# Side-chain preferences of a minibinder against a Bacteroides DUF4252 protein

The target is a DUF4252 domain-containing protein from Bacteroides, modelled with this sequence: MKTTKKYPVWGVLMLCSLFFLAGCNSDGKLRESLTEYVNDMKHQYFPSGKFVFDENVTDMNFGKITIEMLSGLRDEGLITYTVLENQGSIYAVDVNITEEGLKYAKKVDENLYSVSLHTEKIDKILEKEFNEDTGIGLCHYSTVYDEVTPFGKIIMGIKSGDVCNEKTNKTVKKIDGVWQAEWPSWKEQKKEK

The starting design is a 63-residue minibinder: MKEITPEQYEENEDELREEAEKHKDDPEPGFTFTLPDGTKYAVALEPTDEPGEFYYYIIQVLD

Modelled complex:
Amino acid sequence: MKTTKKYPVWGVLMLCSLFFLAGCNSDGKLRESLTEYVNDMKHQYFPSGKFVFDENVTDMNFGKITIEMLSGLRDEGLITYTVLENQGSIYAVDVNITEEGLKYAKKVDENLYSVSLHTEKIDKILEKEFNEDTGIGLCHYSTVYDEVTPFGKIIMGIKSGDVCNEKTNKTVKKIDGVWQAEWPSWKEQKKEK
Amino acid sequence: MKEITPEQYEENEDELREEAEKHKDDPEPGFTFTLPDGTKYAVALEPTDEPGEFYYYIIQVLD
Repeated sequence: MKTTKKYPVWGVLMLCSLFFLAGCNSDGKLRESLTEYVNDMKHQYFPSGKFVFDENVTDMNFGKITIEMLSGLRDEGLITYTVLENQGSIYAVDVNITEEGLKYAKKVDENLYSVSLHTEKIDKILEKEFNEDTGIGLCHYSTVYDEVTPFGKIIMGIKSGDVCNEKTNKTVKKIDGVWQAEWPSWKEQKKEK
Repeated sequence: MKEITPEQYEENEDELREEAEKHKDDPEPGFTFTLPDGTKYAVALEPTDEPGEFYYYIIQVLD
């Protein structure tokens, strides 16, 4: 009595392999270009030396600066600071970035650093609205935070793998048979520099 | 001890824009801007998706 039927395992693997190869090559270059696009302008400016901020103001300043944030950065060994003056929600401080903080920061000007918070990576391709006749399309996708630094952890309260954008989109174009993110010409010029 | 006000920004926007033009092509564009009354600001530029447009990040600095 035969109690088992064996289907060829290679037949199942062949189907998985064919599906994997077809999907991987097509979406791989799209994902690569989207990843490059979303990380193109990843920087956060951070003031240093003696400066003034209001804990209640965010839209015209270096994001929202609070004593809680500065204390968190100090406790992680990234900065030192002292409070020079305080009146209500307004503070004058003297901030210095430590040797440890400089691993994630680049001096831009006398009182200005650019700090690395995180990178971003493509999580899912949600929807493709690609026109094969024009070679122009719209790609809908989601992203997650990746490569989160100590600055990113403290300033944003995030970790790698946390959802960054649940749904967003980018125009794409077909170049040499491959769909990829469309870059404005001025951004391509700045990227080359 | 003050942030730049909307009025100070508007009154000095042309001069701020002129100074920003000198730095817009730097990889990390930032500079110091001083008002006529001697108040100093650290300024950083963030480009937008529109060519020639950028956001100003402005914070008062002290000597």

In the starting complex, the end of the binder's third strand pairs with the backbone of target K50 and V52, beside a hydrophobic surface formed by target P47, F51 and F62. The second strand meets target Y45, while the first strand and its preceding loop reach target V108 and D109.

None of these binders has been made or assayed, and all structures and outcomes are computed. Each mutant is compared with the reference, the best design up to that point. Residues belong to the binder unless marked as the target's.

## The third strand and C-terminal tail

V61L appears detrimental to predicted binding. V61 rests against target N111 in the tail, and the leucine mutant cannot be placed reliably on the target. The longer side chain may fit poorly in this starting arrangement.

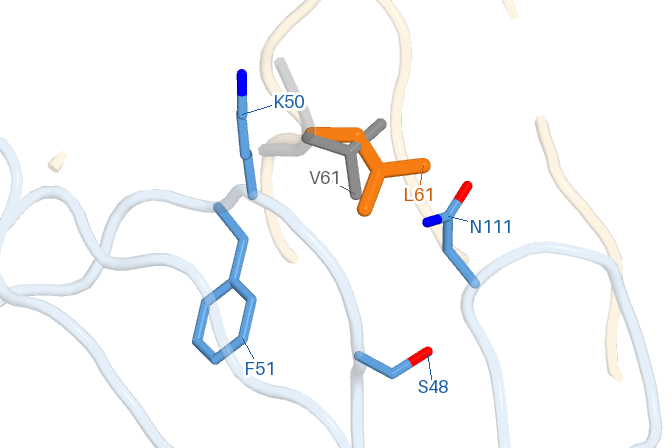
V61L is shown with the old side chain in gray, the new one in orange, and target S48, K50, F51 and N111 in blue. These views use one predicted model apiece and draw its polar contacts as dashes; the discussion ignores those that don't recur across predictions.

Modelling I58H suggests essentially unchanged binding. In the third strand, isoleucine and histidine both only graze target M60 and F62, which may explain the tolerance. P29 gains a backbone hydrogen bond to target Y45, while I59 loses its packing with target V52. The starting design remains the reference.

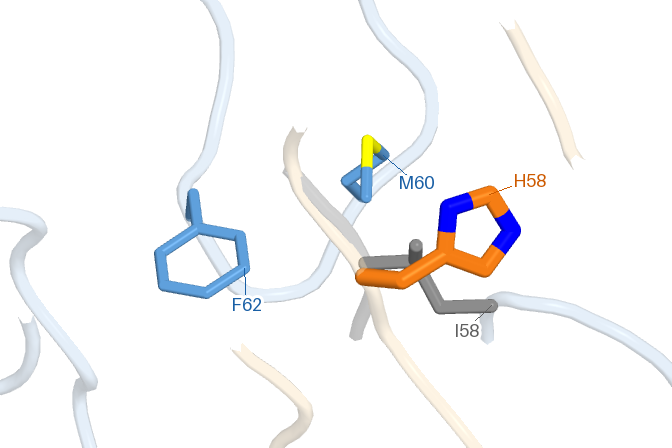
I58H is shown beside target M60 and F62.

## The binder's sheet and adjoining residues

Predicted affinity after G30V stands above that of the reference. Glycine in the first strand hardly reaches target V108, D109 and L112, whereas valine packs against these and target Y45, probably filling space with a compact hydrophobic group. A42 also meets target L112, E28 switches its hydrogen bond from target S114 to target Y45, and T32 loses its bond to target D109. G30V is carried forward.

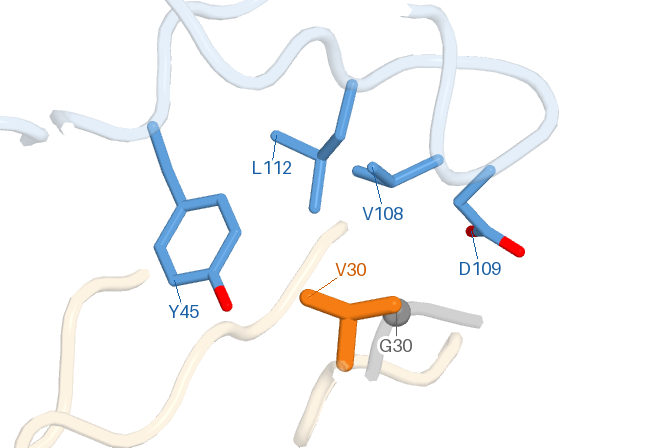
G30V is shown among target Y45, V108, D109 and L112.

E28R appears strongly detrimental to computed binding. The loop glutamate hydrogen-bonds to target Y45 and lies against target V108, but the mutant has no dependable bound model. Arginine is longer, oppositely charged and unable to accept that bond, any of which could contribute.

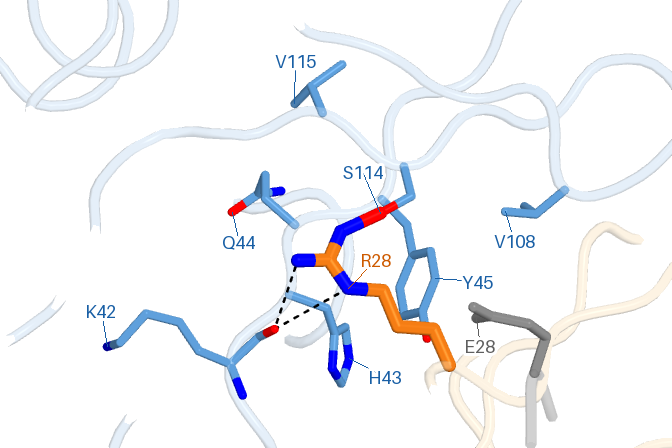
E28R is shown with nearby target residues including H43, Y45, V108 and S114.

Modelling K24R with A44I suggests much poorer binding. K24, in the first helix, only brushes target K190, while A44 in the second strand sits against target Y45 and F62. The mutant's placement is uncertain. Crowding by the branched isoleucine is plausible, although the two mutations are not separated.

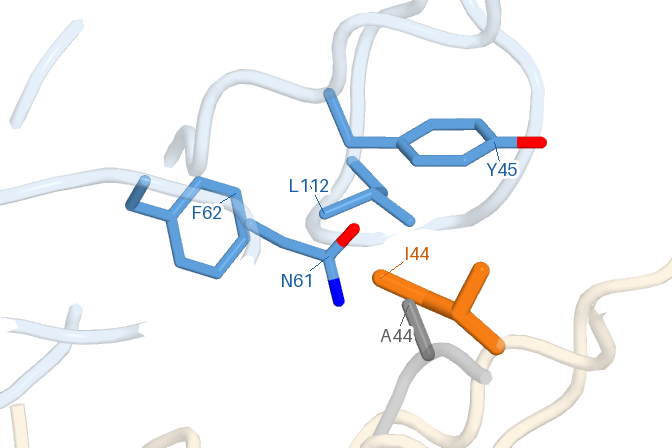
A44I is shown with target Y45, N61, F62 and L112.

Expected affinity after Q60L stands far below that of the reference. Q60 pairs backbone to backbone with target V52 and also packs against it, and the mutant yields no reliable complex. Leucine could in principle keep both interactions, so these contacts do not explain the loss.

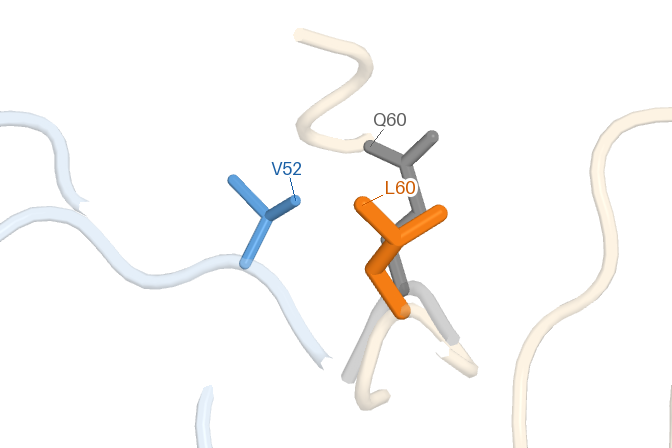
Q60L is overlaid on the reference pose beside target V52.

V30L appears highly detrimental to predicted binding. Valine fits among target Y45, V108, D109 and L112, while leucine leaves the binding mode unresolved. Since valine also outperforms glycine, the position seems to suit an intermediate size, and valine's preference for strands may help.

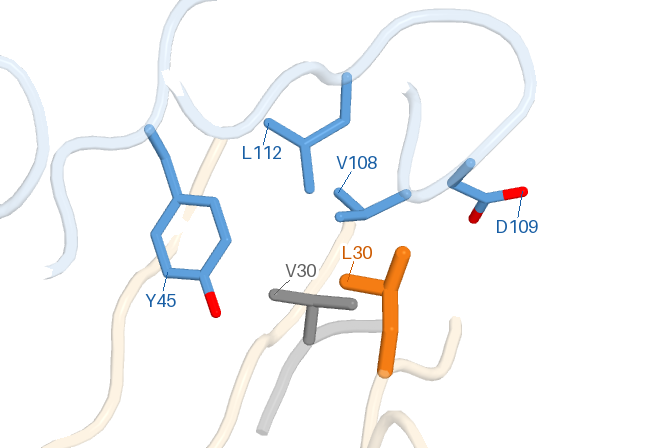
V30L is shown among target Y45, V108, D109 and L112.

## The chain ends and the surface around target F62

Modelling E3Y with V61L suggests much better binding. E3 only skims target D54, V57 and I90, whereas tyrosine packs against target V52, F53, D54 and I90, a largely hydrophobic patch suited to a ring. L61 keeps valine's contact with target N111. The binder shifts, giving M1 a backbone hydrogen bond to target E85 and bringing P6 onto target D59 and F62. E28 loses its bond to target Y45, and V30 leaves target Y45 and L112.

Tyrosine is the likelier source of the gain, given the earlier result for V61L, but E3Y is not examined alone. Both mutations are carried forward.

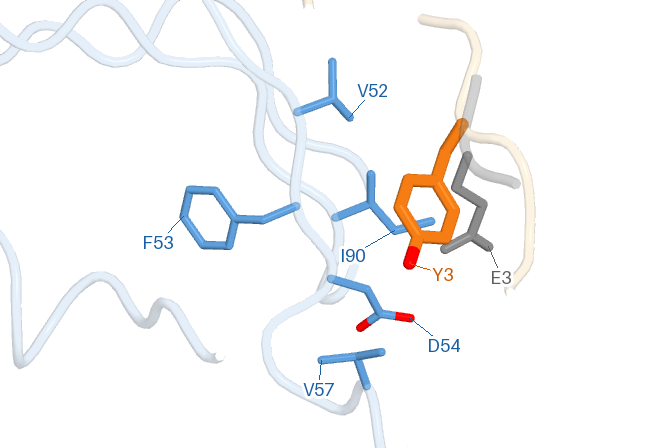
E3Y is shown with target V52, F53, D54, V57 and I90.

Computed affinity after K2F with Y56L stands far below that of the reference. F2 packs against target V52 and I90, where lysine only approaches the former, but L56 gives up the tyrosine's contact with target N61. As the binder moves, V30 gains target L112 and I59 gains target F62, while M1 loses target E85, N86 and Q87. The losses apparently outweigh the new packing, though neither mutation can be blamed individually.

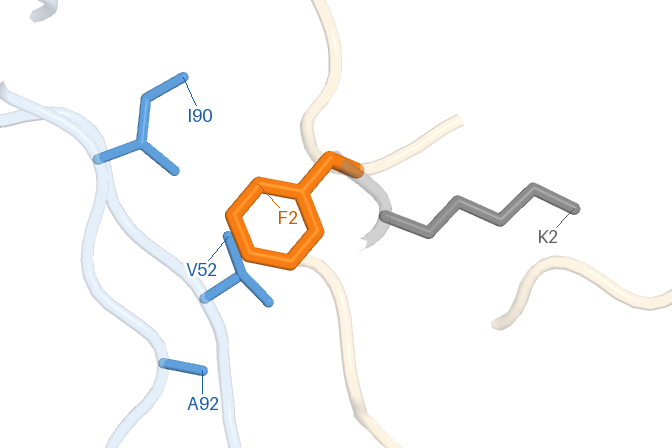
K2F is shown with target V52, I90 and A92.

Y41F appears beneficial to predicted binding. Removing the hydroxyl loosens this second-strand residue's own contact with target F62, so the benefit is probably indirect. I4 now packs against target F62, and Y9 hydrogen-bonds to target N61. M1 moves its backbone bond from target E85 to target Q87, where it no longer packs, and P6 leaves target D59. Y41F joins the reference.

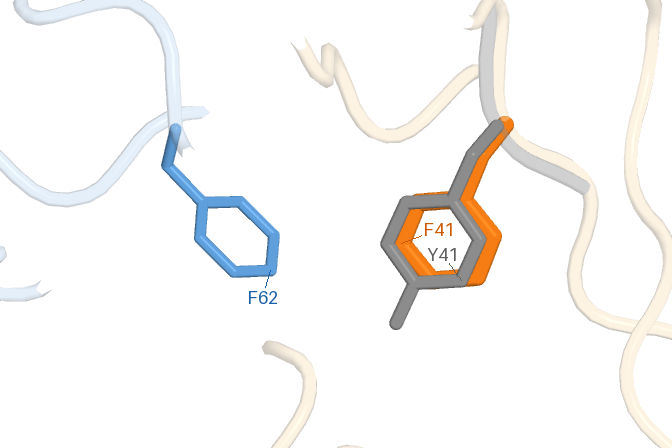
Y41F is shown beside target F62.

## The peripheral loops

Modelling Y3K with P51D suggests poorer binding. Lysine keeps the tyrosine's contacts with target F53 and I90 but loses target V52 and D54. D51 reaches target W186, where proline has no persistent contact. Loss of the ring is a plausible cause, although this pair alone cannot establish it.

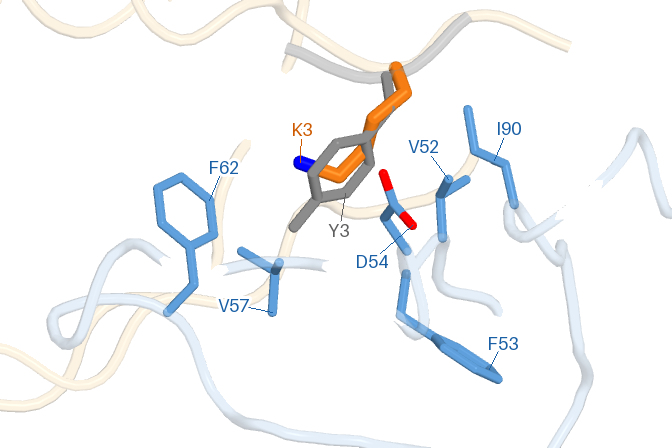
Y3K is shown with target V52, F53, D54, V57, F62 and I90.

Predicted affinity after D49V stands about level with that of the reference. Aspartate lightly touches target Y37 and P184, and valine is just as marginal against target M41. This loop position seems too peripheral for added hydrophobicity to matter, and D49 is kept.

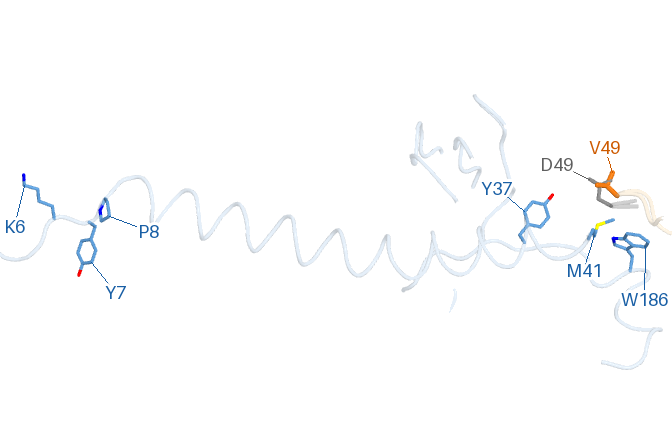
D49V is shown with nearby target residues including Y37, M41 and W186.

Y3K alone appears detrimental to computed binding. Lysine retains target F53 but gives up target V52, D54 and I90. M1 rearranges and F41 gains packing with target F62, without making up the difference. This single mutation supports a role for the broad aromatic surface of Y3.

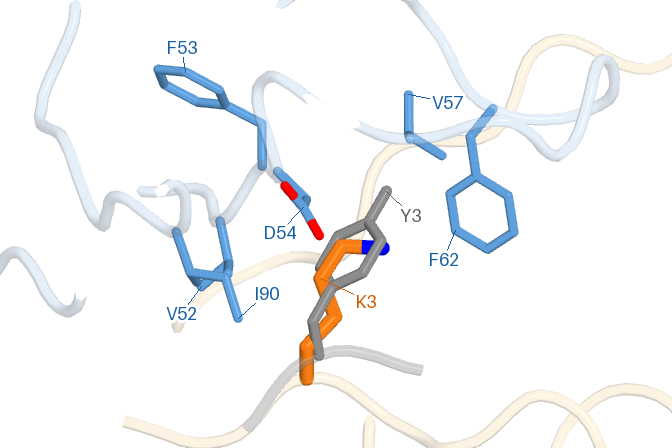
Y3K is shown on its own with target V52, F53, D54, V57, F62 and I90.

## The strands facing target Y45 and V52

Modelling V43L with Q60L suggests much poorer binding. V43 has only a glancing contact with target L112, while Q60 pairs with target V52, and no trustworthy pose emerges for the mutant. Q60L alone is damaging in an earlier reference and may suffice here, leaving the effect of V43L unknown.

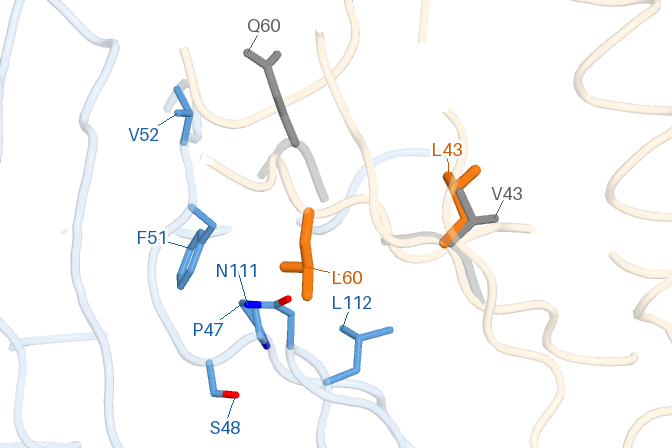
V43L and Q60L are overlaid on the reference pose near target residues including F51, V52 and L112.

Expected affinity after V30L with E46W stands far below that of the reference. V30 contacts target V108 and D109, and E46 lies against target Y45. With both side chains enlarged, the complex is poorly defined. The earlier V30L result offers an explanation, so tryptophan cannot be judged separately.

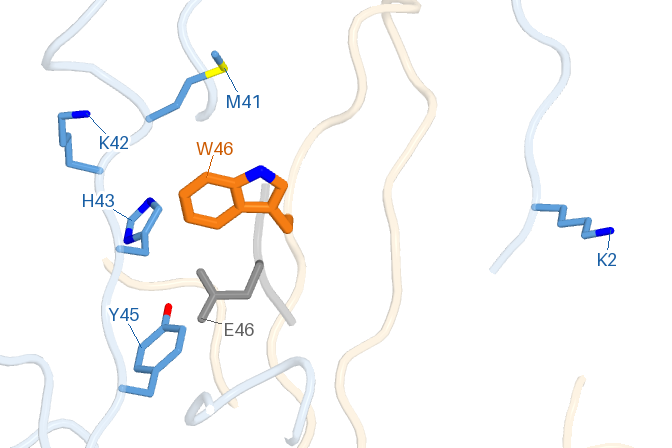
E46W is shown with nearby target residues including M41, H43 and Y45.

A44N appears strongly detrimental to predicted binding. Both residues pack against target Y45, and V30 even regains target L112, so the contacts do not account for the drop. A larger, polar amide may be costly to bury where a methyl group fits.

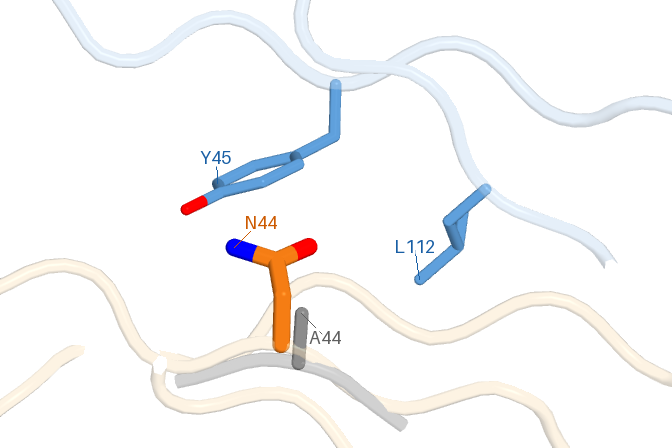
A44N is shown with target Y45 and L112.

Modelling Q60E suggests much poorer binding. The reference pairs Q60 with target V52, whereas the mutant has no well-defined bound arrangement. Glutamate keeps glutamine's shape but adds a charge. Because leucine also fares badly, the position may need a neutral, polar side chain.

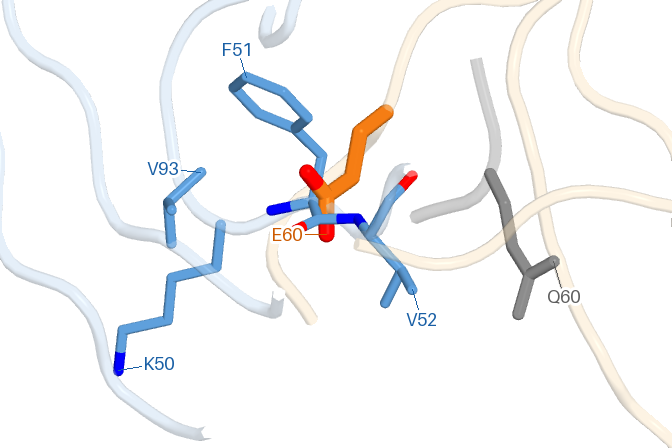
Q60E is overlaid on the reference pose with target K50, F51, V52 and V93.

Computed affinity after Y57S stands below that of the reference. Y57 hydrogen-bonds to the backbone of target Y45 and packs against target Y45, G63 and L112, while serine contacts only target F62. The binder shifts, restoring contacts at E28 and V30 but pulling I4 and Y9 from the target loop around F62. Serine is probably too short to replace the ring and its distant hydroxyl.

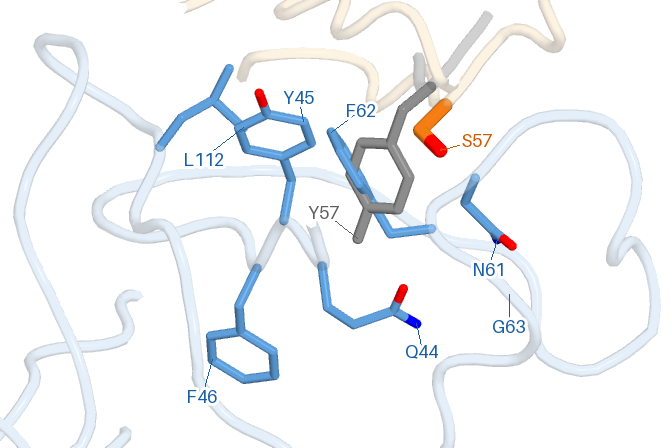
Y57S is shown with nearby target residues including Y45, F62, G63 and L112.

## The whole interface

The best design carries E3Y, G30V, Y41F and V61L. It has a confidently modelled interface and is predicted to bind far better than the starting design.

Its sequence is: MKYITPEQYEENEDELREEAEKHKDDPEPVFTFTLPDGTKFAVALEPTDEPGEFYYYIIQLLD

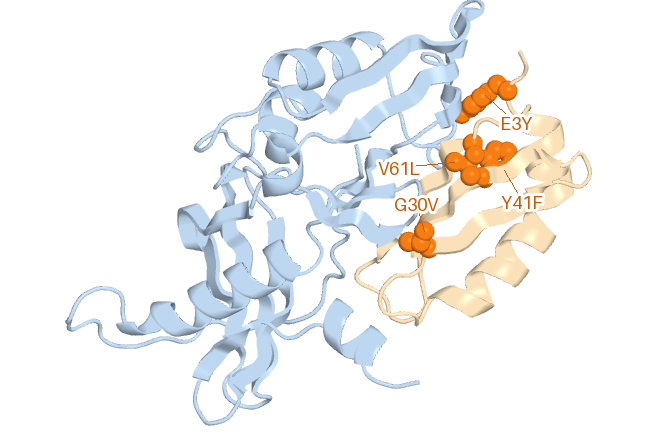
The final complex is shown with the target in pale blue, the binder in pale orange and the side chains that differ from the start as orange spheres.

The predictions favor a binder whose third strand and tail pair with the target backbone, through I58 with target N61 and G63, Q60 with target V52, and L62 with target K50. Along this stretch they prefer glutamine at 60 and tyrosine at 57, with I59 covering target P47 and F51. Across the sheet they favor compact nonpolar residues: valine at 30 against target V108 and D109, and alanine at 44 against target Y45. They also favor tyrosine at 3, spanning target V52 to D54 and I90, and phenylalanine at 41, which accompanies contacts from I4 and Y9 to the target loop around F62.

The changes to avoid are leucine or glutamate at 60, leucine at 30, asparagine at 44, arginine at 28, lysine at 3 and serine at 57. Isoleucine at 44 is suspect, on the evidence of a double mutant only. Leucine at 61 is supported only alongside Y3, and position 49 accepts aspartate or valine with little predicted difference.